# Substitutions in a minibinder against Chlorobaculum tepidum single-stranded DNA-binding protein 1

The binder covered a stretch of β-strands and an adjoining loop on the SSB domain of single-stranded DNA-binding protein 1 from Chlorobaculum tepidum. This surface combined a tryptophan and valines with arginines and other polar side chains.

Target sequence: LNKVMLIGHLGNDPERRETASGQSVVNFTLATSEGFKDSSGNLQERTEWHRIVAWGKLADICSQYLKKGRQVYIEGRLQTRSWDDNKTGDKKYATEIVCTDMQMLG

Starting binder, a helical design of 75 residues: SEEEAEALYDRLVARVKATEDLEEKIRMLNEIIDYFVNEANNSEDPDEAALYYEFATEAFFMLEDAEEALRRARQ

A model of the two together, with the target as the first chain:
């Protein structure tokens, strides 16, 4: 089972692209925050950043209705890709969530 | 089949990586994306469709990298 469910706020306006043949794709970042107590008893907040990709009709809906700061529910699948950085020689990784469902909240 | 699709995708990506001309690289990546998005849209098997979208997504980020490199080269 590969399924991710997130509620968070967009970090940027969706960046919509069309491929050469007109396939819609959009990507944006989503911030999720959780509170916790540190060892001193002080309330702290941890924010995780997620990269969201959507294709087709879902991409069109996301680009039409979402803006930076909007709260959404996102459902999708994790995908991690890797490559070698030709400039540094370092192995690089990026994890995206390929979106399967989006619901606007708030 | 998923095995055939993976082998095809790997071969196409290897060609892209061997290509130095950024404009040709971009053209190749657009073709890869279009192929796998169309295959995903036409697939009746959800696991196959998910795999095809994953290939398209990886190619899309390679495309973004190539486009950024081209913009920098033109500045």
């Amino acid at each position: 089972l590969n399924k991710v469910m997130l509620i968070g706020h967009l970090g940027n306006d969706p960046e919509r692209r069309e491929t050469a043949s007109g396939q819609s794709v959009v990507n944006f970042t989503l911030a999720t925050s959780e509170g916790f107590k540190d060892s001193s008893g002080n309330l702290q907040e941890r924010t995780e950043w997620h990269r969201i990709v959507a294709w087709g009709k879902l991409a069109d809906i996301c680009s039409q209705y979402l803006k930076k700061g909007r709260q959404v529910y996102i459902e999708g699948r994790l995908q991690t890709r890797s490559w070698d950085d030709n400039k540094t020689g370092d192995k690089k990784y990026a994890t995206e969530i390929v979106c399967t469902d989006m619901q606007m909240l708030g | 089949s998923e095995e055939e699709a993976e082998a095809l995708y790997d071969r196409l990506v290897a060609r892209v990586k061997a290509t130095e001309d950024l404009e040709e690289k971009i053209r190749m990546l657009n073709e890869i994306i279009d192929y796998f998005v169309n295959e995903a849209n036409n697939s009746e098997d959800p696991d196959e469709a998910a795999l095809y979208y994953e290939f398209a997504t990886e190619a899309f980020f390679m495309l973004e990298d190539a486009e950024e490199a081209l913009r920098r080269a033109r500045q």

In the starting model, binder helix 2 lay along target T19, A20, S21 and Q23, while helix 3 reached target R17, R77, Q79 and R81. Both helices touched target W55. Nothing was assayed, and all structures and effects on binding were computed.

Each variant was made from and compared with the baseline, the best design up to that point. Residues belong to the binder unless labelled as the target's.

## N30W + N38L + T57V + E67Q

The N30W + N38L + T57V + E67Q change seemed to hurt predicted binding greatly, and the baseline stood. N38 and T57 had hydrogen-bonded to target Q23 and W55, and E67 had formed a salt bridge with target R17. Removing these polar groups and the charge may have been costly, but the variant could not be placed reliably on the target.

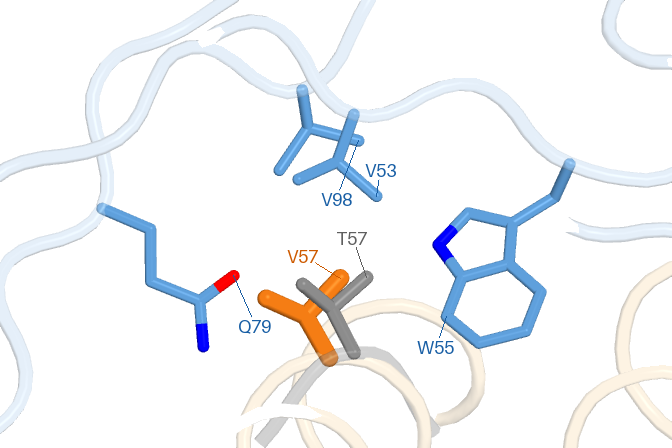
T57V is shown with the old side chain in gray, the new one in orange, and target V53, W55, Q79 and V98 in blue. The close-ups each come from a single predicted structure, whose polar contacts are dashed; the text follows the consensus of the predictions, so the two can differ.

## A56V + F60L

With A56V + F60L, modelled binding came out far weaker than for the baseline, and the pair was dropped. Both original residues had rested against target W55, with F60 also reaching target R17 and V25. No dependable pose emerged, so crowding by valine and loss of the aromatic face remained only possible explanations.

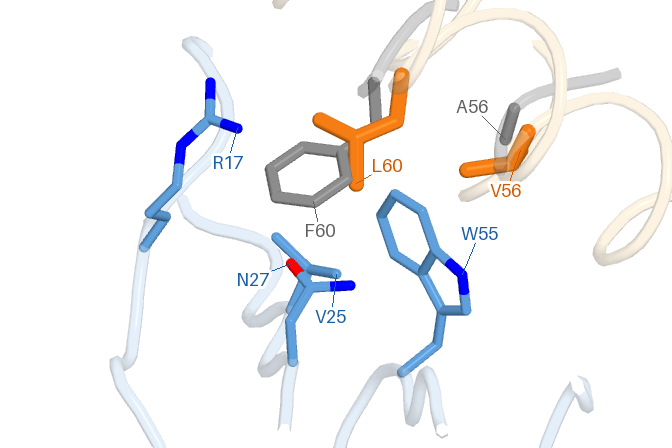
F60L and A56V are shown with target R17, V25, N27 and W55.

## V37S + E54Q

The predicted effect of V37S + E54Q was to strengthen binding, and this variant became the baseline. S37 stayed against target W55 and gained a backbone hydrogen bond to target Q23, to which Y53 now also bonded. Q54 lost the salt bridge to target R77 but kept its contacts with target Q79, suggesting that this charge pair was dispensable.

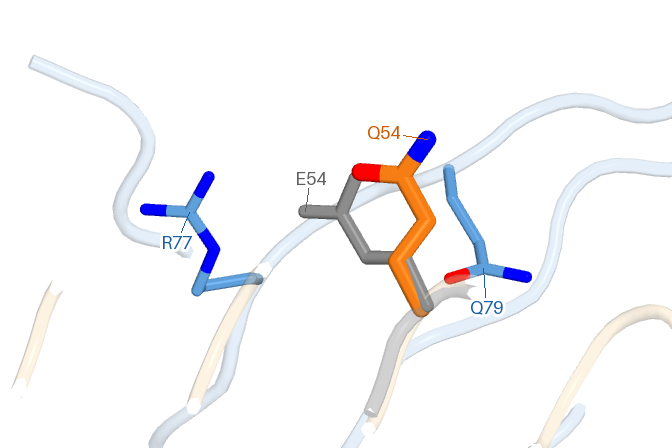
E54Q is shown with target R77 and Q79.

## N30D + N41D + A49L + E58G

In the computational screen, N30D + N41D + A49L + E58G was predicted to weaken binding greatly and was not kept. None of the four positions had more than marginal contact before or after. Nearby, D34 lost its hydrogen bond to target T19 and its contact with target A20, but these shifts did not readily explain so large an effect.

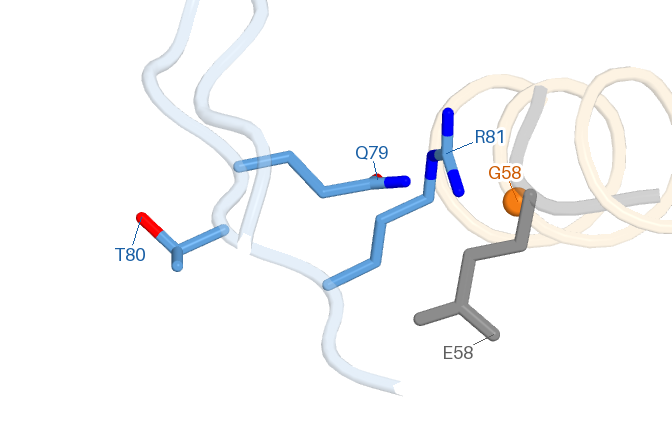
E58G is shown with target Q79, T80 and R81.

## S37V + N41D + A49L + Q54M

The S37V + N41D + A49L + Q54M variant was expected to bind better and became the baseline. The pose shifted, bringing D41 against target G56 and K57, with a hydrogen bond to the latter's backbone, and L49 against target T100. The restored V37 touched target Q23 and W55, while the flexible, nonpolar M54 added packing against target R77 and V98. N41D and A49L had made little contact in the preceding variant, so their value probably depended on the pose.

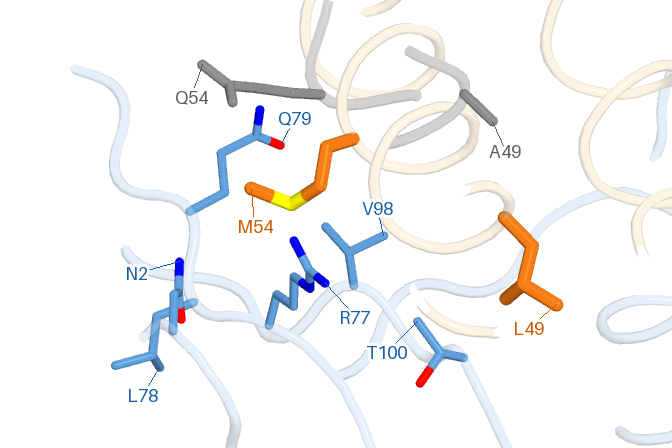
Q54M and A49L are shown with target R77, Q79, V98 and T100.

## D34F + M54L

The D34F + M54L change appeared to hurt modelled binding and was discarded. L54 reproduced the contacts of methionine. F34 still lay against target S21 and Q23 but could hydrogen-bond only through its backbone, and A56 lost contact with target W55. A large nonpolar ring may have suited this polar patch poorly.

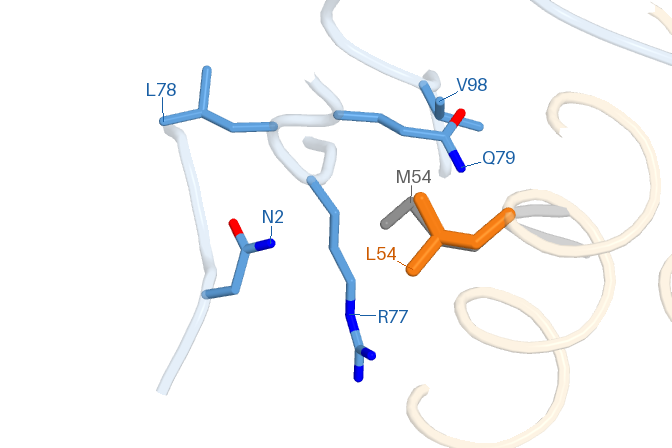
M54L is shown with target R77, Q79 and V98.

## N30D + Y53V + E58G + F61Y

With N30D + Y53V + E58G + F61Y, predicted binding came out stronger, and all four were carried forward. Where N30 had only grazed the loop, D30 hydrogen-bonded to the backbone of target A20 and S21 and to the serine side chain, a natural role for a carboxylate. Y61, with its added hydroxyl, bonded to target E96. V53 touched target V98 instead of target W55, G58 remained peripheral, and E64 gained a salt bridge to target R81.

The baseline now held every substitution of the rejected N30D + N41D + A49L + E58G variant, indicating how much their effects depended on the surrounding sequence.

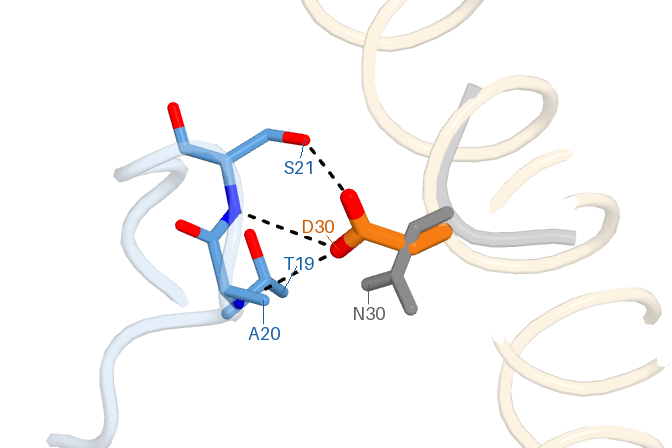
N30D is shown with target T19, A20 and S21.

## D30H + L49H + A50D + Y61W

The computed effect of D30H + L49H + A50D + Y61W was to weaken binding greatly, so the baseline was retained. The variant removed the groups bonded to the target loop and target E96, and put polar residues where L49 and A50 had met target T100 and R77. Its pose was too uncertain to suggest which change mattered most.

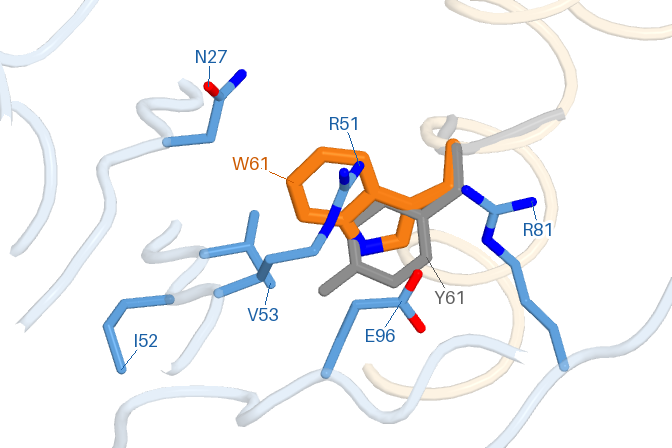
Y61W is shown with target V53, R81 and E96, with the old binder overlaid on the new pose.

## N38S + M54L

In the screen, N38S + M54L was predicted to leave binding about unchanged and was not adopted. S38 preserved the hydrogen bond to target Q23, and L54 kept the contacts of methionine while adding target V98. This apparent tolerance of leucine pointed to D34F as the likelier liability in D34F + M54L.

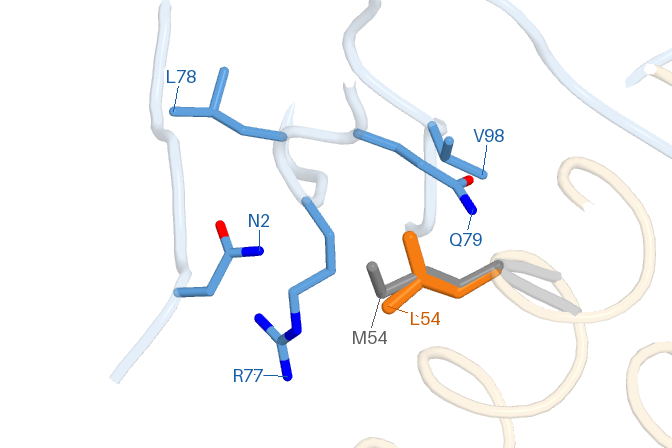
M54L is shown beside target R77, L78, Q79 and V98.

## D34A + V37L

The D34A + V37L variant was expected to be far less able to bind and was dropped. L37 touched the same residues as valine, but A34 lost the hydrogen bond to target Q23 and most of its packing. D30 also lost bonds to target A20 and S21, suggesting that the change loosened helix 2 along the loop.

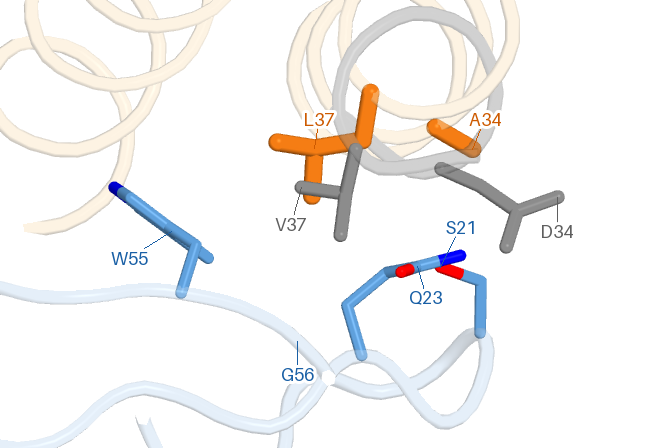
V37L and D34A are shown with target S21, Q23 and W55.

## M54V + A56W

The M54V + A56W change seemed to hurt predicted binding severely and was rejected. No reliable pose was obtained. Tryptophan may not have fitted where the small A56 met target W55, and a short, branched valine may not have matched the reach of M54 across target R77 and Q79.

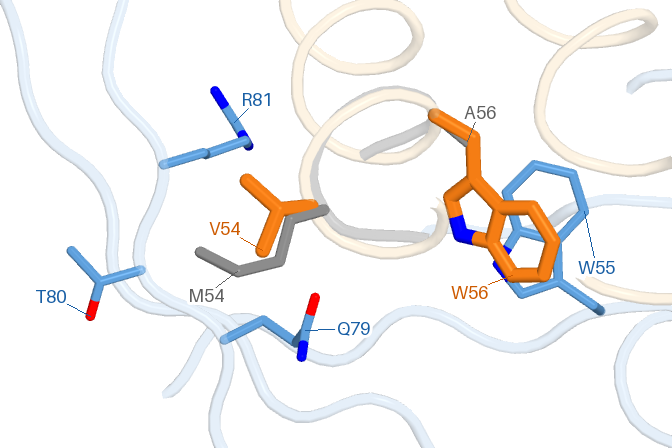
M54V and A56W are shown with target W55, Q79 and R81, with the old binder overlaid on the new pose.

## E6R + N42D

With E6R + N42D, modelled binding came out slightly stronger, and the variant became the baseline. Neither new residue made steady contact, although N42 had brushed target K57. Longer-range attraction between D42 and that lysine was conceivable, but the contacts did not explain the gain.

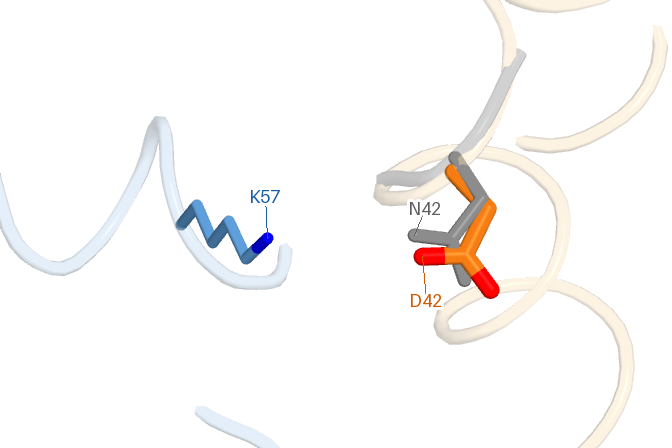
N42D is shown with target K57.

## D30E + L49A + V53K + A66V

The predicted effect of D30E + L49A + V53K + A66V was to weaken binding greatly, and it was not kept. The longer E30 held target A20 but lost target S21, suggesting that reach mattered as well as charge. A49 no longer touched target T100, K53 only grazed target V98, and V66 made no steady contact. D41 also lost its bond to the backbone of target K57.

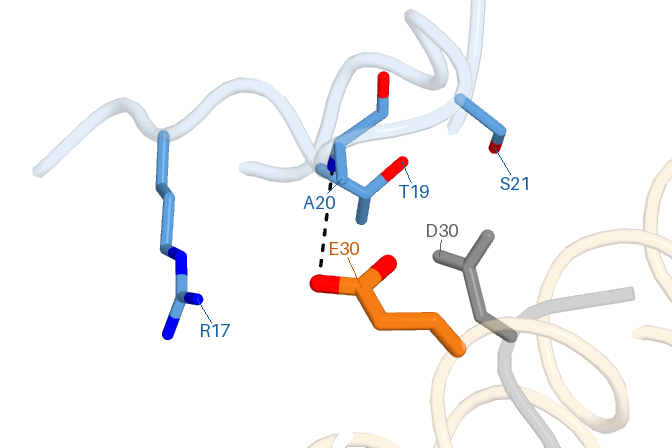
D30E is shown with target T19, A20 and S21.

## D30L + A50E

In the screen, D30L + A50E was predicted to weaken binding, and the baseline stood. L30 touched target A20 but made none of the aspartate's hydrogen bonds. E50 formed salt bridges with target K3 and R77, yet sat near the like charge of target E75, while D47 lost its own bridge to target R77. The new charge pairs apparently did not offset these costs.

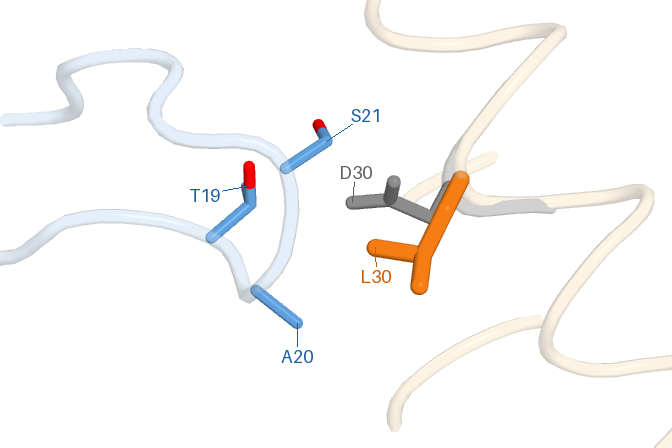
D30L is shown with target T19, A20 and S21.

## D30N + D34M + A56V + Y61F

The D30N + D34M + A56V + Y61F variant was expected to bind far less well and was discarded. N30 hardly reached the loop, M34 lost the hydrogen bond to target Q23, and F61 lost the one to target E96, though it touched target W83. V56 stayed against target W55, but I33 lost that contact. The combined loss of polar bonds was a plausible cause.

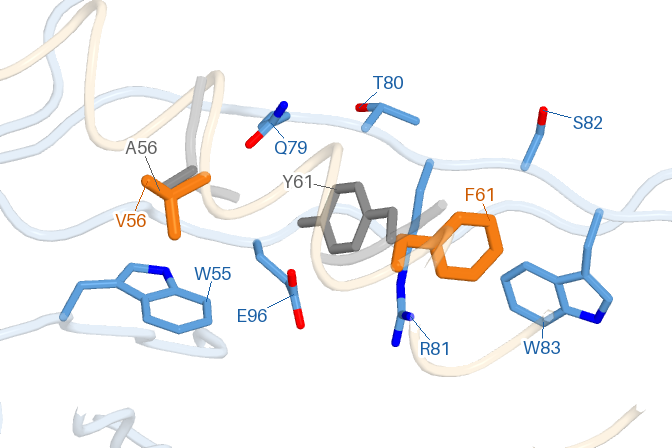
Y61F and A56V are shown with target W55, R81, W83 and E96.

## D34N + V37S + L49T + E64P

The D34N + V37S + L49T + E64P change appeared to hurt computed binding greatly and was rejected. The model gave no trustworthy pose. Proline removed the carboxylate that had paired with target R17 and R81 and probably disturbed helix 3. The other substitutions could also have contributed, although V37S had earlier been part of an improvement.

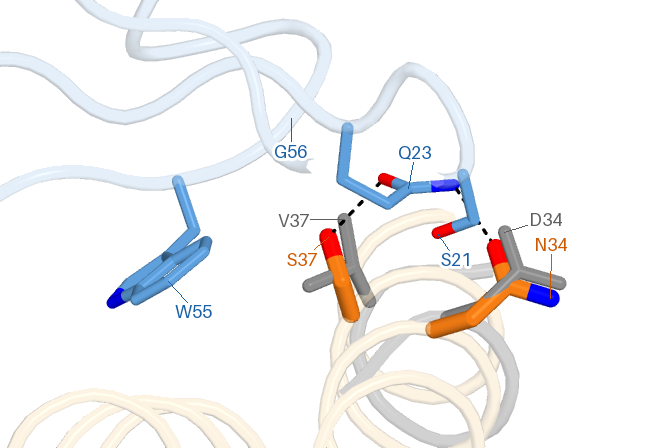
D34N and V37S are shown with target S21, Q23 and W55.

## K17E + D41N

With K17E + D41N, predicted binding came out weaker, and the pair was dropped. Binder position 17 made no steady contact in either form. N41 kept the bond to the backbone of target K57 but lost contact with target G56, and its neutral amide may have suited the neighbouring lysine less well.

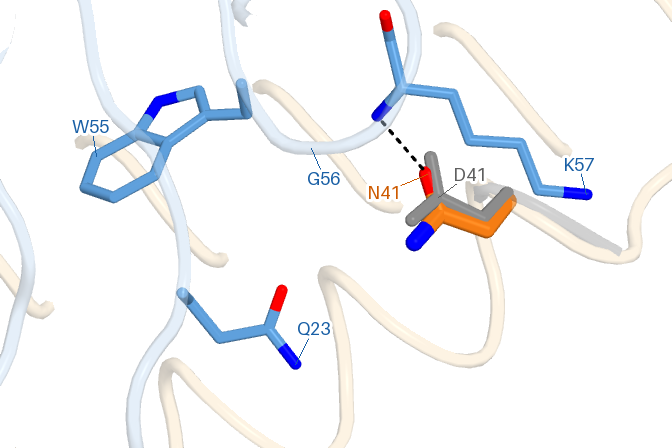
D41N is shown with target Q23, W55, G56 and K57.

## E2P + K17E + E31D + S43T

The modelled effect of E2P + K17E + E31D + S43T was to leave binding about as it was, and the baseline remained. Only D31 approached the interface, brushing target S21. Since K17E appeared tolerated here, D41N was the likelier cause of the preceding loss.

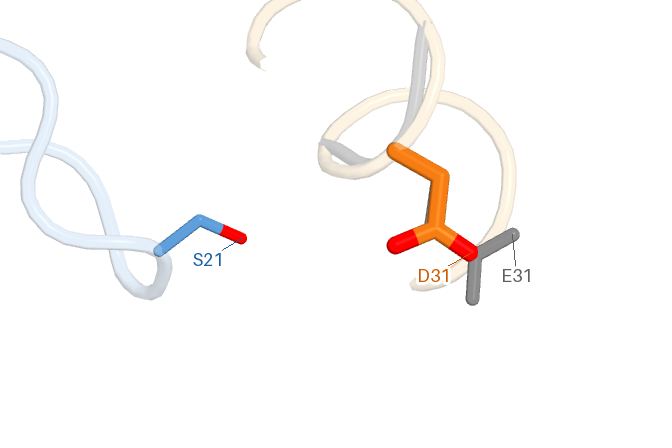
E31D is shown with target S21.

## The accumulated substitutions

The best design carried E6R + N30D + N41D + N42D + A49L + Y53V + E54M + E58G + F61Y. It was predicted to bind far better than the starting design, with a confidently modelled interface.

Final sequence: SEEEARALYDRLVARVKATEDLEEKIRMLDEIIDYFVNEADDSEDPDELALYVMFATGAFYMLEDAEEALRRARQ

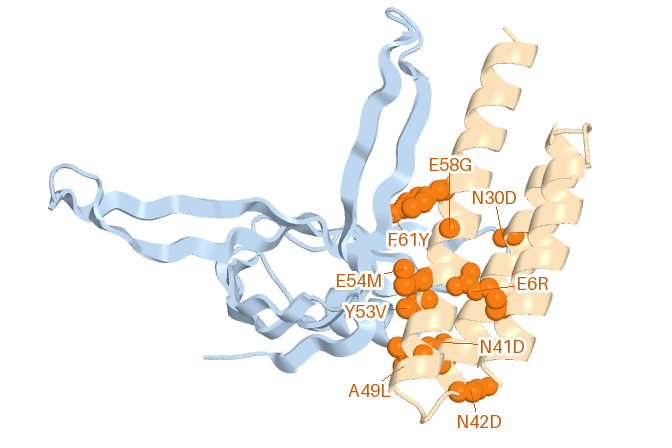
The final complex is shown with the target in pale blue, the binder in pale orange, and side chains that differ from the start as orange spheres.

## What the predictions favored

Along helix 2, the predictions favored short hydrogen-bonding side chains: D30 at target A20 and S21, D34 and N38 at target Q23, and D41 at target G56 and K57. Serine appeared acceptable at position 38. In the centre, I33, V37, A56 and F60 surrounded target W55, to which T57 hydrogen-bonded. Nonpolar L49, A50, V53 and M54 covered target R77, Q79, V98 and T100, with leucine apparently tolerated at position 54. Y61 bonded to target E96, and D47, E64 and D65 paired with the target's arginines.

The predictions disfavored variants that replaced D30 or D34, neutralized D41, enlarged A56, made position 50 acidic or put proline in helix 3. Because every variant combined substitutions, these preferences remained inferences. Overall, the models favored compact hydrophobic packing around target W55, bordered by closely fitted acidic and hydrogen-bonding groups.